The target was the flagellar protein FliT from Vibrionaceae, whose residues carry no prefix here: MSLDDVEVQMKHYIDSLEEFREVLFKRQLQWFELVEQQLDLMTPDKRREIAPYISEFNEDLAQLNTLIPNISEPLNHRLVLLRRYLNDD

The starting antibody Fv, with heavy (H:) and light (L:) chains each numbered sequentially, was: VH: QVQLRESGPGLVKPSQTLSLTCTVSGDSITRRIYFWNWIRQRPGRGLEWIGYIFLEEYTLYNPSLRSRIAISLETAKNQLSLRLSSVSAADTAIYYCARLLLRESGDIIILYFDFWGQGTLVTVSS VL: DIQMTQSPSSLSASVGDRVTITCRASHNVLNQLNWYQQKPGKAPKLLIYAIDKLQSGVPSRFSGSGSRTDFTLTISSLQPEDFAAYYCQQLSVFPWTFGQGTRLEIK

Folding the sequences together gives this model.
Amino acid sequence: MSLDDVEVQMKHYIDSLEEFREVLFKRQLQWFELVEQQLDLMTPDKRREIAPYISEFNEDLAQLNTLIPNISEPLNHRLVLLRRYLNDD
Amino acid sequence: QVQLRESGPGLVKPSQTLSLTCTVSGDSITRRIYFWNWIRQRPGRGLEWIGYIFLEEYTLYNPSLRSRIAISLETAKNQLSLRLSSVSAADTAIYYCARLLLRESGDIIILYFDFWGQGTLVTVSS
Amino acid sequence: DIQMTQSPSSLSASVGDRVTITCRASHNVLNQLNWYQQKPGKAPKLLIYAIDKLQSGVPSRFSGSGSRTDFTLTISSLQPEDFAAYYCQQLSVFPWTFGQGTRLEIK
């Protein structure tokens, strides 16, 4: 495996993480729609009972939205450093 | 037609709780496709998102303020509320309420604040 | 948090000028980048959503472009009512964050 092959594989991992992030973002929109639809089927008492679970899940989704860019950005920086090294001779 | 209007005290003393109300007219705050938000603008600073409430119960808060914030709906009065505890001079700002639209149109995710209140200045001073 | 950095911080221009304001994000914000206009004493007003989509009622002299981390708001022929502050905002990662703003002033 050459250094050019390493660069290509590093980019493939980064691109895959960003594609996954896009899928997750779209799924969160669908999640909000599904929650809204289920509220129509519940009594007010039942809605209050499940509210903490839904709120905690939404916070967990928000944290997930942060995790992927926090990983992919350092990886991209390492790719930039490798490219500079390769281009400097 | 949809209008949002903030109200509350203009002056709050340090260590007290800041309480604001946003009255919504021309639409119901229980419409389920909207997130109801608070946003503030501190002097010489830009805009800062505080948090939202969705579907009457589901809140998300900016981590920088999370320990001091409570956002709620008063559905009988068609009102959104903000409580911010233990205030200091750093909490002096214009406070806005805003409605967030979130929906999907084809491959485009539509996400923006489509209606804002005109803002209310809160000064924290002894 | 995703940092949003606008350039320039302030700009003087004449009516009829072409104006460009940039916004750089510290992380990829996907397509979730909006532009707002704010006049003194008023709430922000949405101009552009999803990078380049013009909000209903906004003049066509406003346009947006960019991708991932680098974005531009352009006013093709500046009008007197365009002297205001402009803010970019990302909505891909919580907390949602705004740029520090660009003040556009009459020369």

All structures and effects described here were computed, and none was measured in an experiment.

The first design combined H:E56N in CDR-H2 with H:L111Q in CDR-H3. H:E56 had no steady partner, and H:L111 only grazed F25. The predicted consequence was better binding, and this design became the incumbent. Neither position changed its contacts, but L:R68 gained a salt bridge to E18 while H:R32 lost one to D40. Removing a negative charge from a loop facing the acidic E36 may have helped, though the contacts offered no clear explanation.

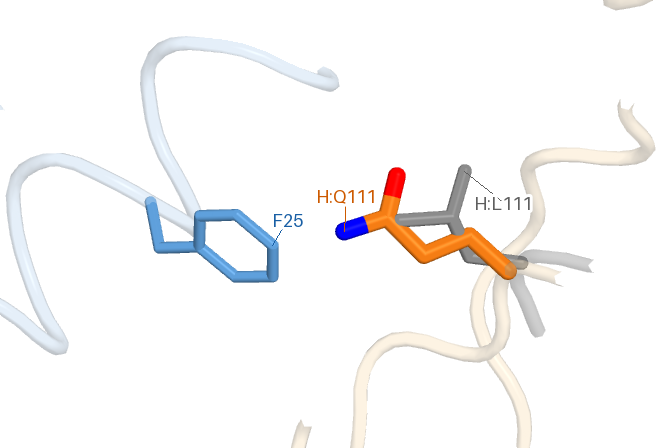
H:L111Q beside F25, with the old side chain in gray, the new one in orange and the target in blue. Only one of the repeated predictions is pictured each time, with dashes for its possible hydrogen bonds; the text goes by what most predictions agree on, which may be fewer bonds.

H:I33L and L:F94T altered an isoleucine that rested on E33 and a phenylalanine that lay against A62, its backbone hydrogen-bonded to T66. Set side by side, design and incumbent were predicted to bind about the same, so neither swap was kept. H:L33 reached F32 as well as E33, while L:T94 only brushed A62 and T66. Extra packing in CDR-H1 may have offset the loss of the ring in CDR-L3.

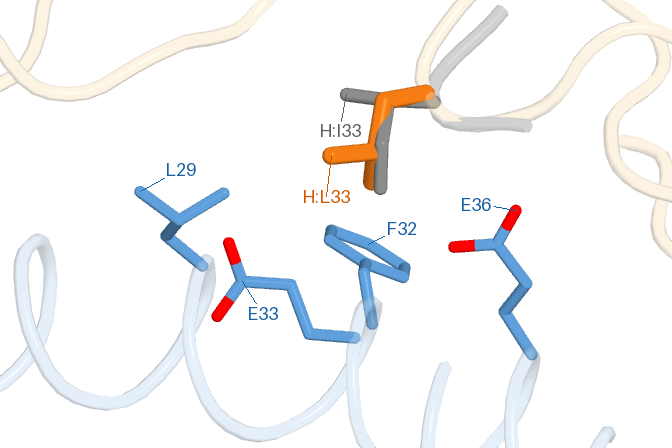
H:I33L with target residues L29, F32, E33 and E36.

The next design paired H:Y58W with L:Q32I. The tyrosine had covered V35, A51 and I54, and the glutamine had leaned on F25. Against the incumbent, the design tied on predicted affinity and was set aside. The tryptophan extended to L39 and S55, L:I32 stayed on F25, and L:F94 gained N65, but H:I109 lost L29. This mostly nonpolar patch seemed to have room for a larger ring, with no evident net reward.

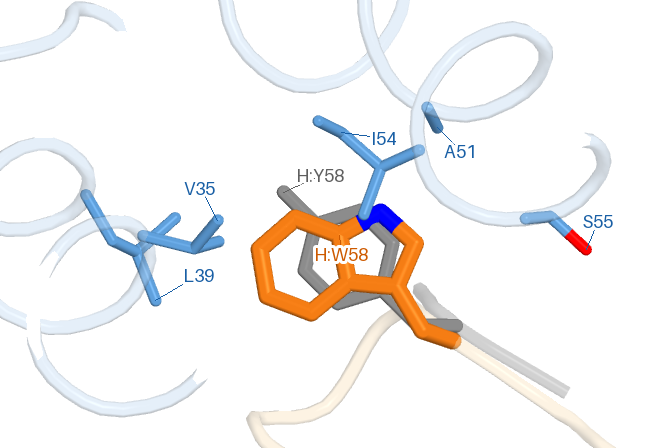
H:Y58W with target residues V35, L39, A51, I54 and S55.

H:R32L, H:I33M and H:F35M reworked CDR-H1, where the old residues had touched E36, E33 and F32 respectively. Introducing them brought a steep decline in predicted binding. The Fv could not be placed reliably on the target, so there were no new contacts to read. Losing an aromatic pairing and a positive charge beside an acidic surface was a plausible cause, but no single swap could be blamed.

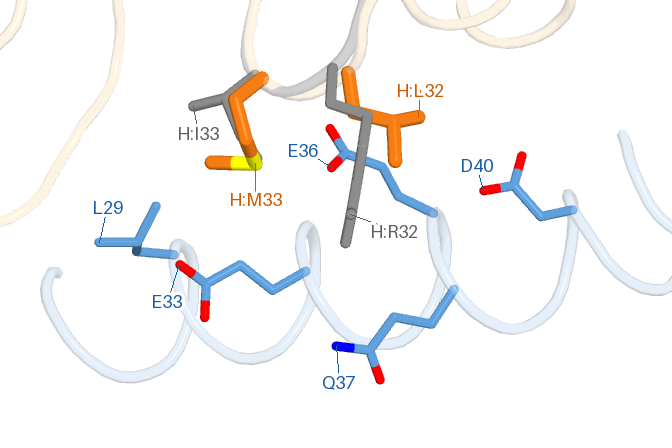
H:I33M and H:R32L with target residues L29, E33, E36, Q37 and D40.

H:R103N came with L:N28F and L:L30P. H:R103 had skimmed L29. In CDR-L1, L:N28 had hydrogen-bonded to E18 and made backbone hydrogen bonds with R21 and E73, while L:L30 lay across R21 and E22. The modelled effect was much worse binding, with no trustworthy arrangement of the complex. Phenylalanine cannot replace an amide's hydrogen bonds, and proline restricts the backbone, so either could have upset this loop.

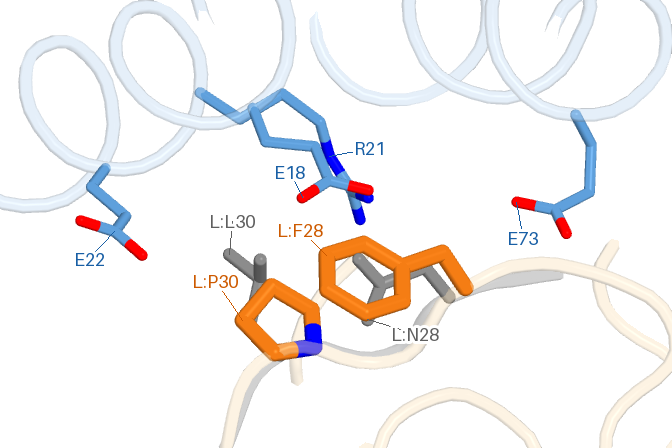
L:N28F and L:L30P, overlaid on the earlier design's pose, with target residues E18, R21, E22 and E73.

Another design joined H:Y58F and H:D107Y to L:L30P. H:Y58 had sat on V35, A51 and I54, H:D107 at the edge of K26, and L:L30 on R21 and E22. Compared with the incumbent, it was expected to bind far more weakly, and its placement was again uncertain. The proline, shared with the previous design, was the natural suspect, although it was never tested alone.

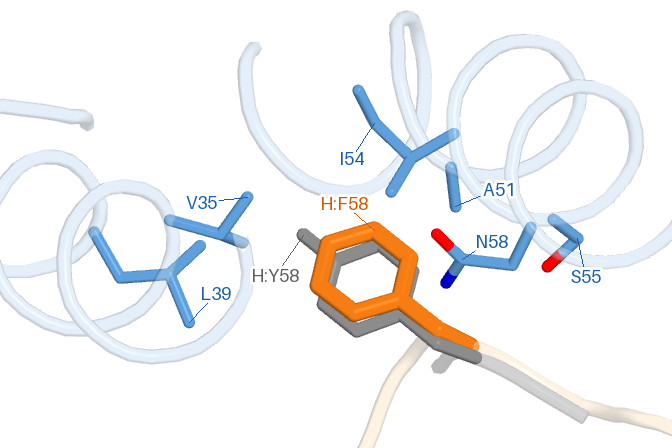
H:Y58F with target residues V35, L39, A51, I54, S55 and N58.

H:L60D, H:R103K and H:I109V were tried together. H:L60 had contacted E59 and A62, H:R103 had grazed L29, and H:I109 had spanned F25, K26 and L29. The design lost to the incumbent on predicted affinity. H:D60 held no steady contact, H:K103 still grazed L29, and H:V109 kept only F25 and K26. L:N28 gained packing against E18, which lost its salt bridge to L:R68. The aspartate was the likeliest problem, since it traded nonpolar contact for a like charge near E59.

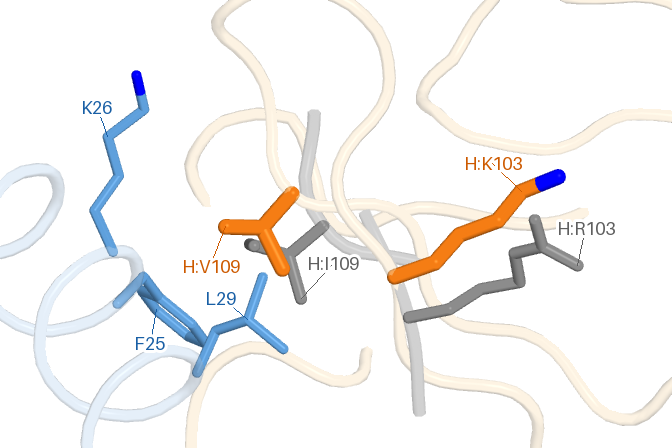
H:I109V and H:R103K with target residues F25, K26 and L29.

H:Y58G and L:H27N replaced the tyrosine over V35, A51 and I54 and a histidine that touched P69 and E73 and hydrogen-bonded to N70. Making these swaps gave a decline in computed binding. The glycine scarcely reached I54 and S55, and L:N27 kept the packing but not the bond to N70. A new hydrogen bond from H:T59 to S55 apparently did not make up for that loss and the uncovered nonpolar patch.

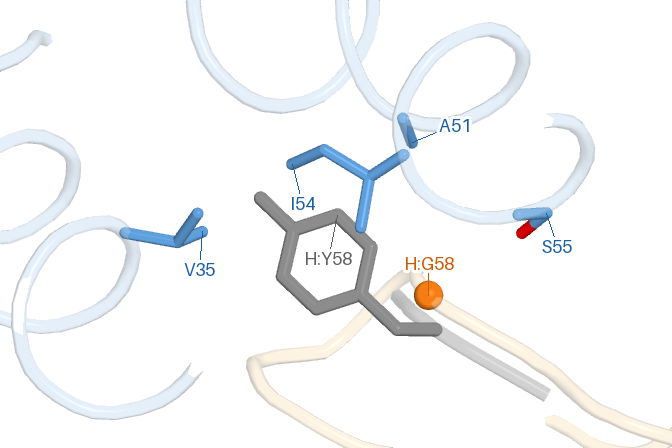
H:Y58G with target residues V35, A51, I54 and S55.

H:Y52R and L:N28I both changed hydrogen-bonding residues: H:Y52 had bonded to N58, and L:N28 to E18, with backbone bonds to R21 and E73. The consequence, as modelled, was a severe loss of binding, and no dependable pose emerged. Isoleucine has no polar side-chain group to offer E18, and arginine may have fitted poorly in the tyrosine's place, but the two effects could not be separated.

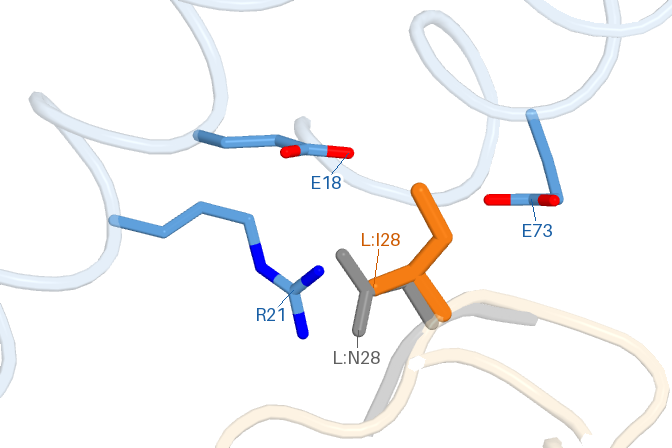
L:N28I, overlaid on the earlier design's pose, with target residues E18, R21 and E73.

Next came H:R31Y, H:L55S and H:N56D. H:R31 had brushed E36, H:L55 had nestled against V35, E36 and L39, and H:N56 had no regular partner. Between this design and the incumbent, predicted binding was about level, and the incumbent stayed. H:Y31 made no steady contact and H:S55 only skimmed E36 and L39, but H:D56 formed a salt bridge with R47. Elsewhere H:F54 gained V35 and L:L30 lost E22. The new charge pair may have compensated for the leucine's packing.

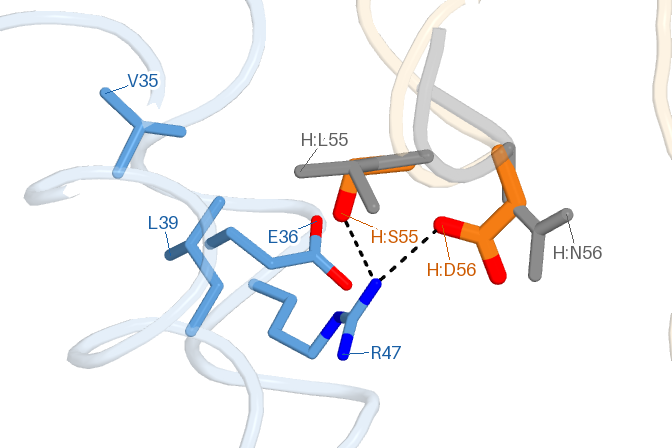
H:L55S and H:N56D with target residues V35, E36, L39 and R47.

H:Y58Q and H:E104I changed the tyrosine on V35, A51 and I54 and a glutamate lightly touching K26 and L29. Against the incumbent, the design lost heavily on predicted affinity. With no reliable model of the complex, the reason remained a guess: a polar amide may have suited the nonpolar patch poorly, and the isoleucine removed a charge complementary to K26.

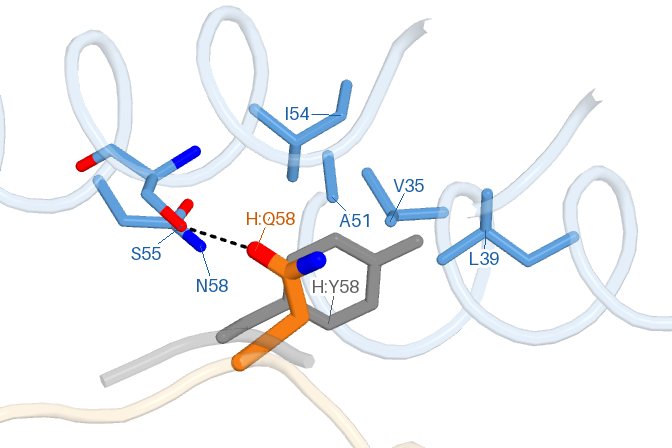
H:Y58Q with target residues V35, L39, A51, I54, S55 and N58.

H:R32S, H:I109V and L:F94W followed. H:R32 had rested on E36, H:I109 on F25, K26 and L29, and L:F94 on A62, with a backbone hydrogen bond to T66. Introducing them yielded an improvement in predicted binding, and all were carried forward. L:W94 kept the old contacts and spread onto E59 and Q63. H:S32 only grazed E36, H:V109 retained the isoleucine's partners, and H:E104 settled against L29. The broader indole ring was the most plausible contributor, though it was not isolated.

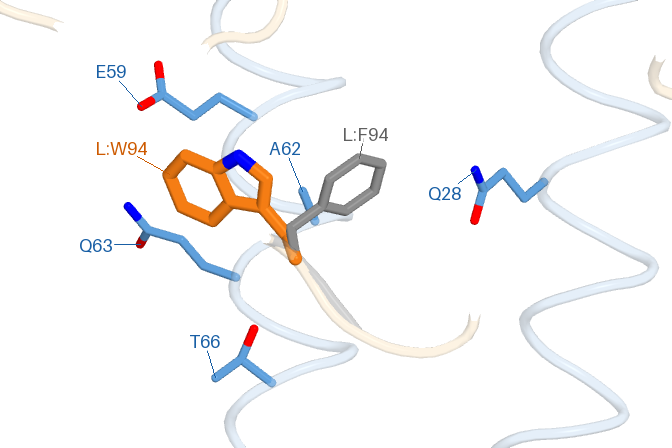
L:F94W with target residues Q28, E59, A62, Q63 and T66.

H:D107T and L:N28L were made on this new incumbent. H:D107 had a backbone hydrogen bond to K26, and L:N28 still had its bonds to E18, R21 and E73. The computed result was much weaker binding. H:T107 preserved the bond to K26, whereas L:L28 kept only the bond to R21 and merely leaned on E18. CDR-H3 gained contact with E22, but H:I33 lost F32 and E36, and H:E104 lost L29. Every design with a nonpolar residue at L:28 had now fared badly, suggesting that the asparagine's polar bonding mattered.

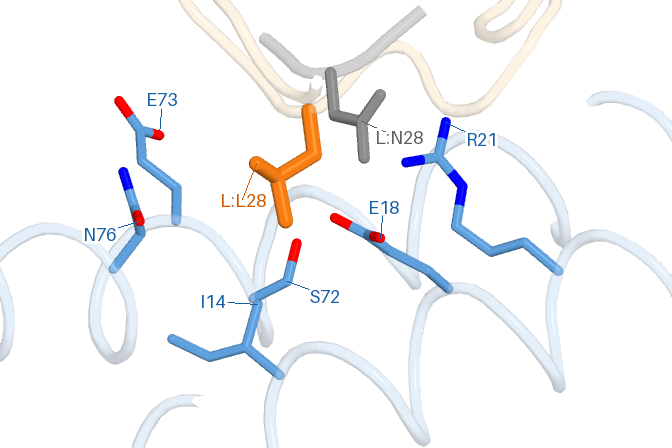
L:N28L with target residues I14, E18, R21, S72, E73 and N76.

H:I33M was then paired with H:Y58K. The isoleucine had touched F32, E33 and E36, and the tyrosine L39, A51, I54 and S55. Relative to the incumbent, the design was predicted to bind far less tightly. H:M33 stayed on F32 and E33 and made a backbone hydrogen bond to E36, while H:K58 lay against F32, I54 and N58. H:L55 picked up L39, and L:W94 lost E59. Placing a charge among nonpolar side chains was probably costly, although the methionine could not be cleared.

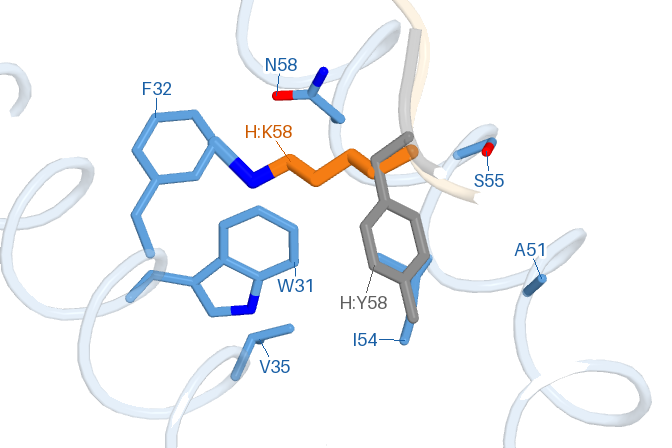
H:Y58K with target residues W31, F32, V35, A51, I54, S55 and N58.

H:L102M and L:S92G altered a CDR-H3 leucine seated on L29 and F32 and a CDR-L3 serine hydrogen-bonded to R21. The design beat the incumbent on predicted affinity and replaced it. H:M102 added Q28 to the leucine's partners, and L:G92 held R21 through its backbone. L:V93 shifted from T66 to P69, while H:E104 lost L29 and L:L30 lost E22. The longer, more flexible methionine may have followed the helix surface better, or the glycine may have let its loop resettle.

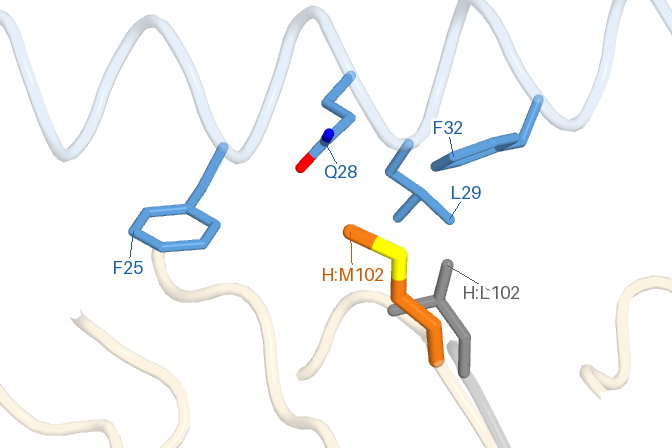
H:L102M with target residues F25, Q28, L29 and F32.

H:F54T and H:Y58I were combined with L:I51A. H:F54 had lain on F32 and H:Y58 on V35, L39, A51 and I54, while L:I51 had no steady contact. These swaps gave a gain in modelled binding and were kept. H:T54 hydrogen-bonded to E36, H:I58 covered L39, I54 and S55, and L:A51 remained unengaged. H:N56 now packed against E36 and bonded to its side chain and backbone, though H:Y52 lost N58 and H:L55 lost V35 and E36. Smaller side chains may have let CDR-H2 surround E36 with polar groups while keeping nonpolar cover at H:58.

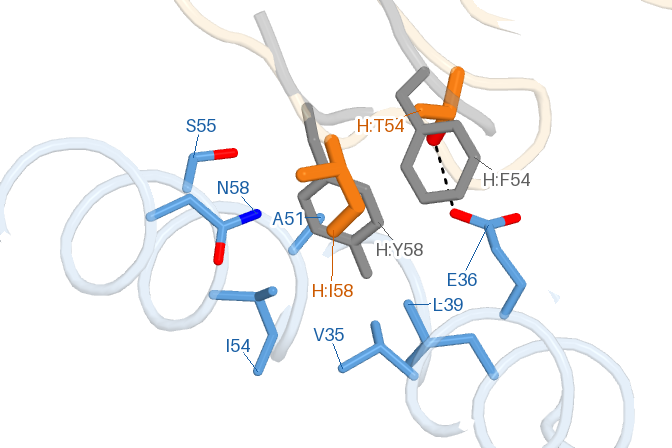
H:Y58I and H:F54T with target residues V35, E36, L39, A51, I54, S55 and N58.

H:I33G and H:E104R changed an isoleucine resting on E33 and a glutamate salt-bridged to K26. Their predicted consequence was worse binding, and the incumbent stood. H:R104 touched Q30 and formed a salt bridge with E33, but H:G33 had no steady contact. H:F35 also lost its packing with F32, as did H:N56 with E36 and H:V109 with K26. Exchanging one salt bridge for another apparently could not pay for the looser packing.

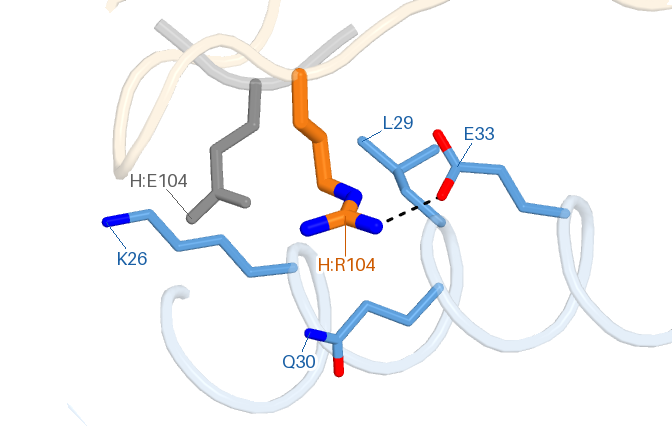
H:E104R with target residues K26, L29, Q30 and E33.

The best design overall carried H:R32S, H:F54T, H:E56N, H:Y58I, H:L102M, H:I109V, H:L111Q, L:I51A, L:S92G and L:F94W. Its interface was modelled with confidence, and it was predicted to bind far better than the starting Fv.

Its sequence was: VH: QVQLRESGPGLVKPSQTLSLTCTVSGDSITRSIYFWNWIRQRPGRGLEWIGYITLNEITLYNPSLRSRIAISLETAKNQLSLRLSSVSAADTAIYYCARLLMRESGDIVIQYFDFWGQGTLVTVSS VL: DIQMTQSPSSLSASVGDRVTITCRASHNVLNQLNWYQQKPGKAPKLLIYAADKLQSGVPSRFSGSGSRTDFTLTISSLQPEDFAAYYCQQLGVWPWTFGQGTRLEIK

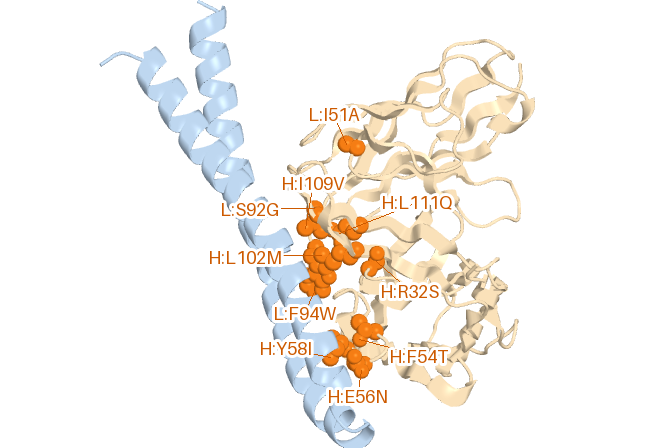
The whole final complex, with the target in pale blue, the binder in pale orange and side chains that differ from the start as orange spheres.

Taken together, the predictions favored nonpolar side chains on FliT's exposed helical faces. H:F35, H:M102 and H:V109 covered the strip formed by F25, L29 and F32, with L:L30 joining at F25. H:L60 and the large ring of L:W94 met at A62. At H:58, the patch around L39 and I54 appeared to want a substantial hydrophobic group, though not necessarily a ring: tyrosine, tryptophan and isoleucine were all accommodated.

Around that packing, the predictions favored matched polar partners. Small hydrogen-bonding residues at H:54 and H:56 served E36, with H:N56 also reaching D40 and R47. L:N28 and L:R68 held E18, the backbone of L:G92 held R21, and L:H27 bonded to N70. Salt bridges ran from H:E57 to R48, H:R66 to E59 and H:E104 to K26.

Because swaps always came in groups, the cautions rested on inference. The predictions disfavored designs with a nonpolar residue at L:28, proline at L:30, aspartate at H:60, or glycine, glutamine or lysine at H:58. They also ran against designs that put glycine or methionine at H:33 or gave up the acid at H:104.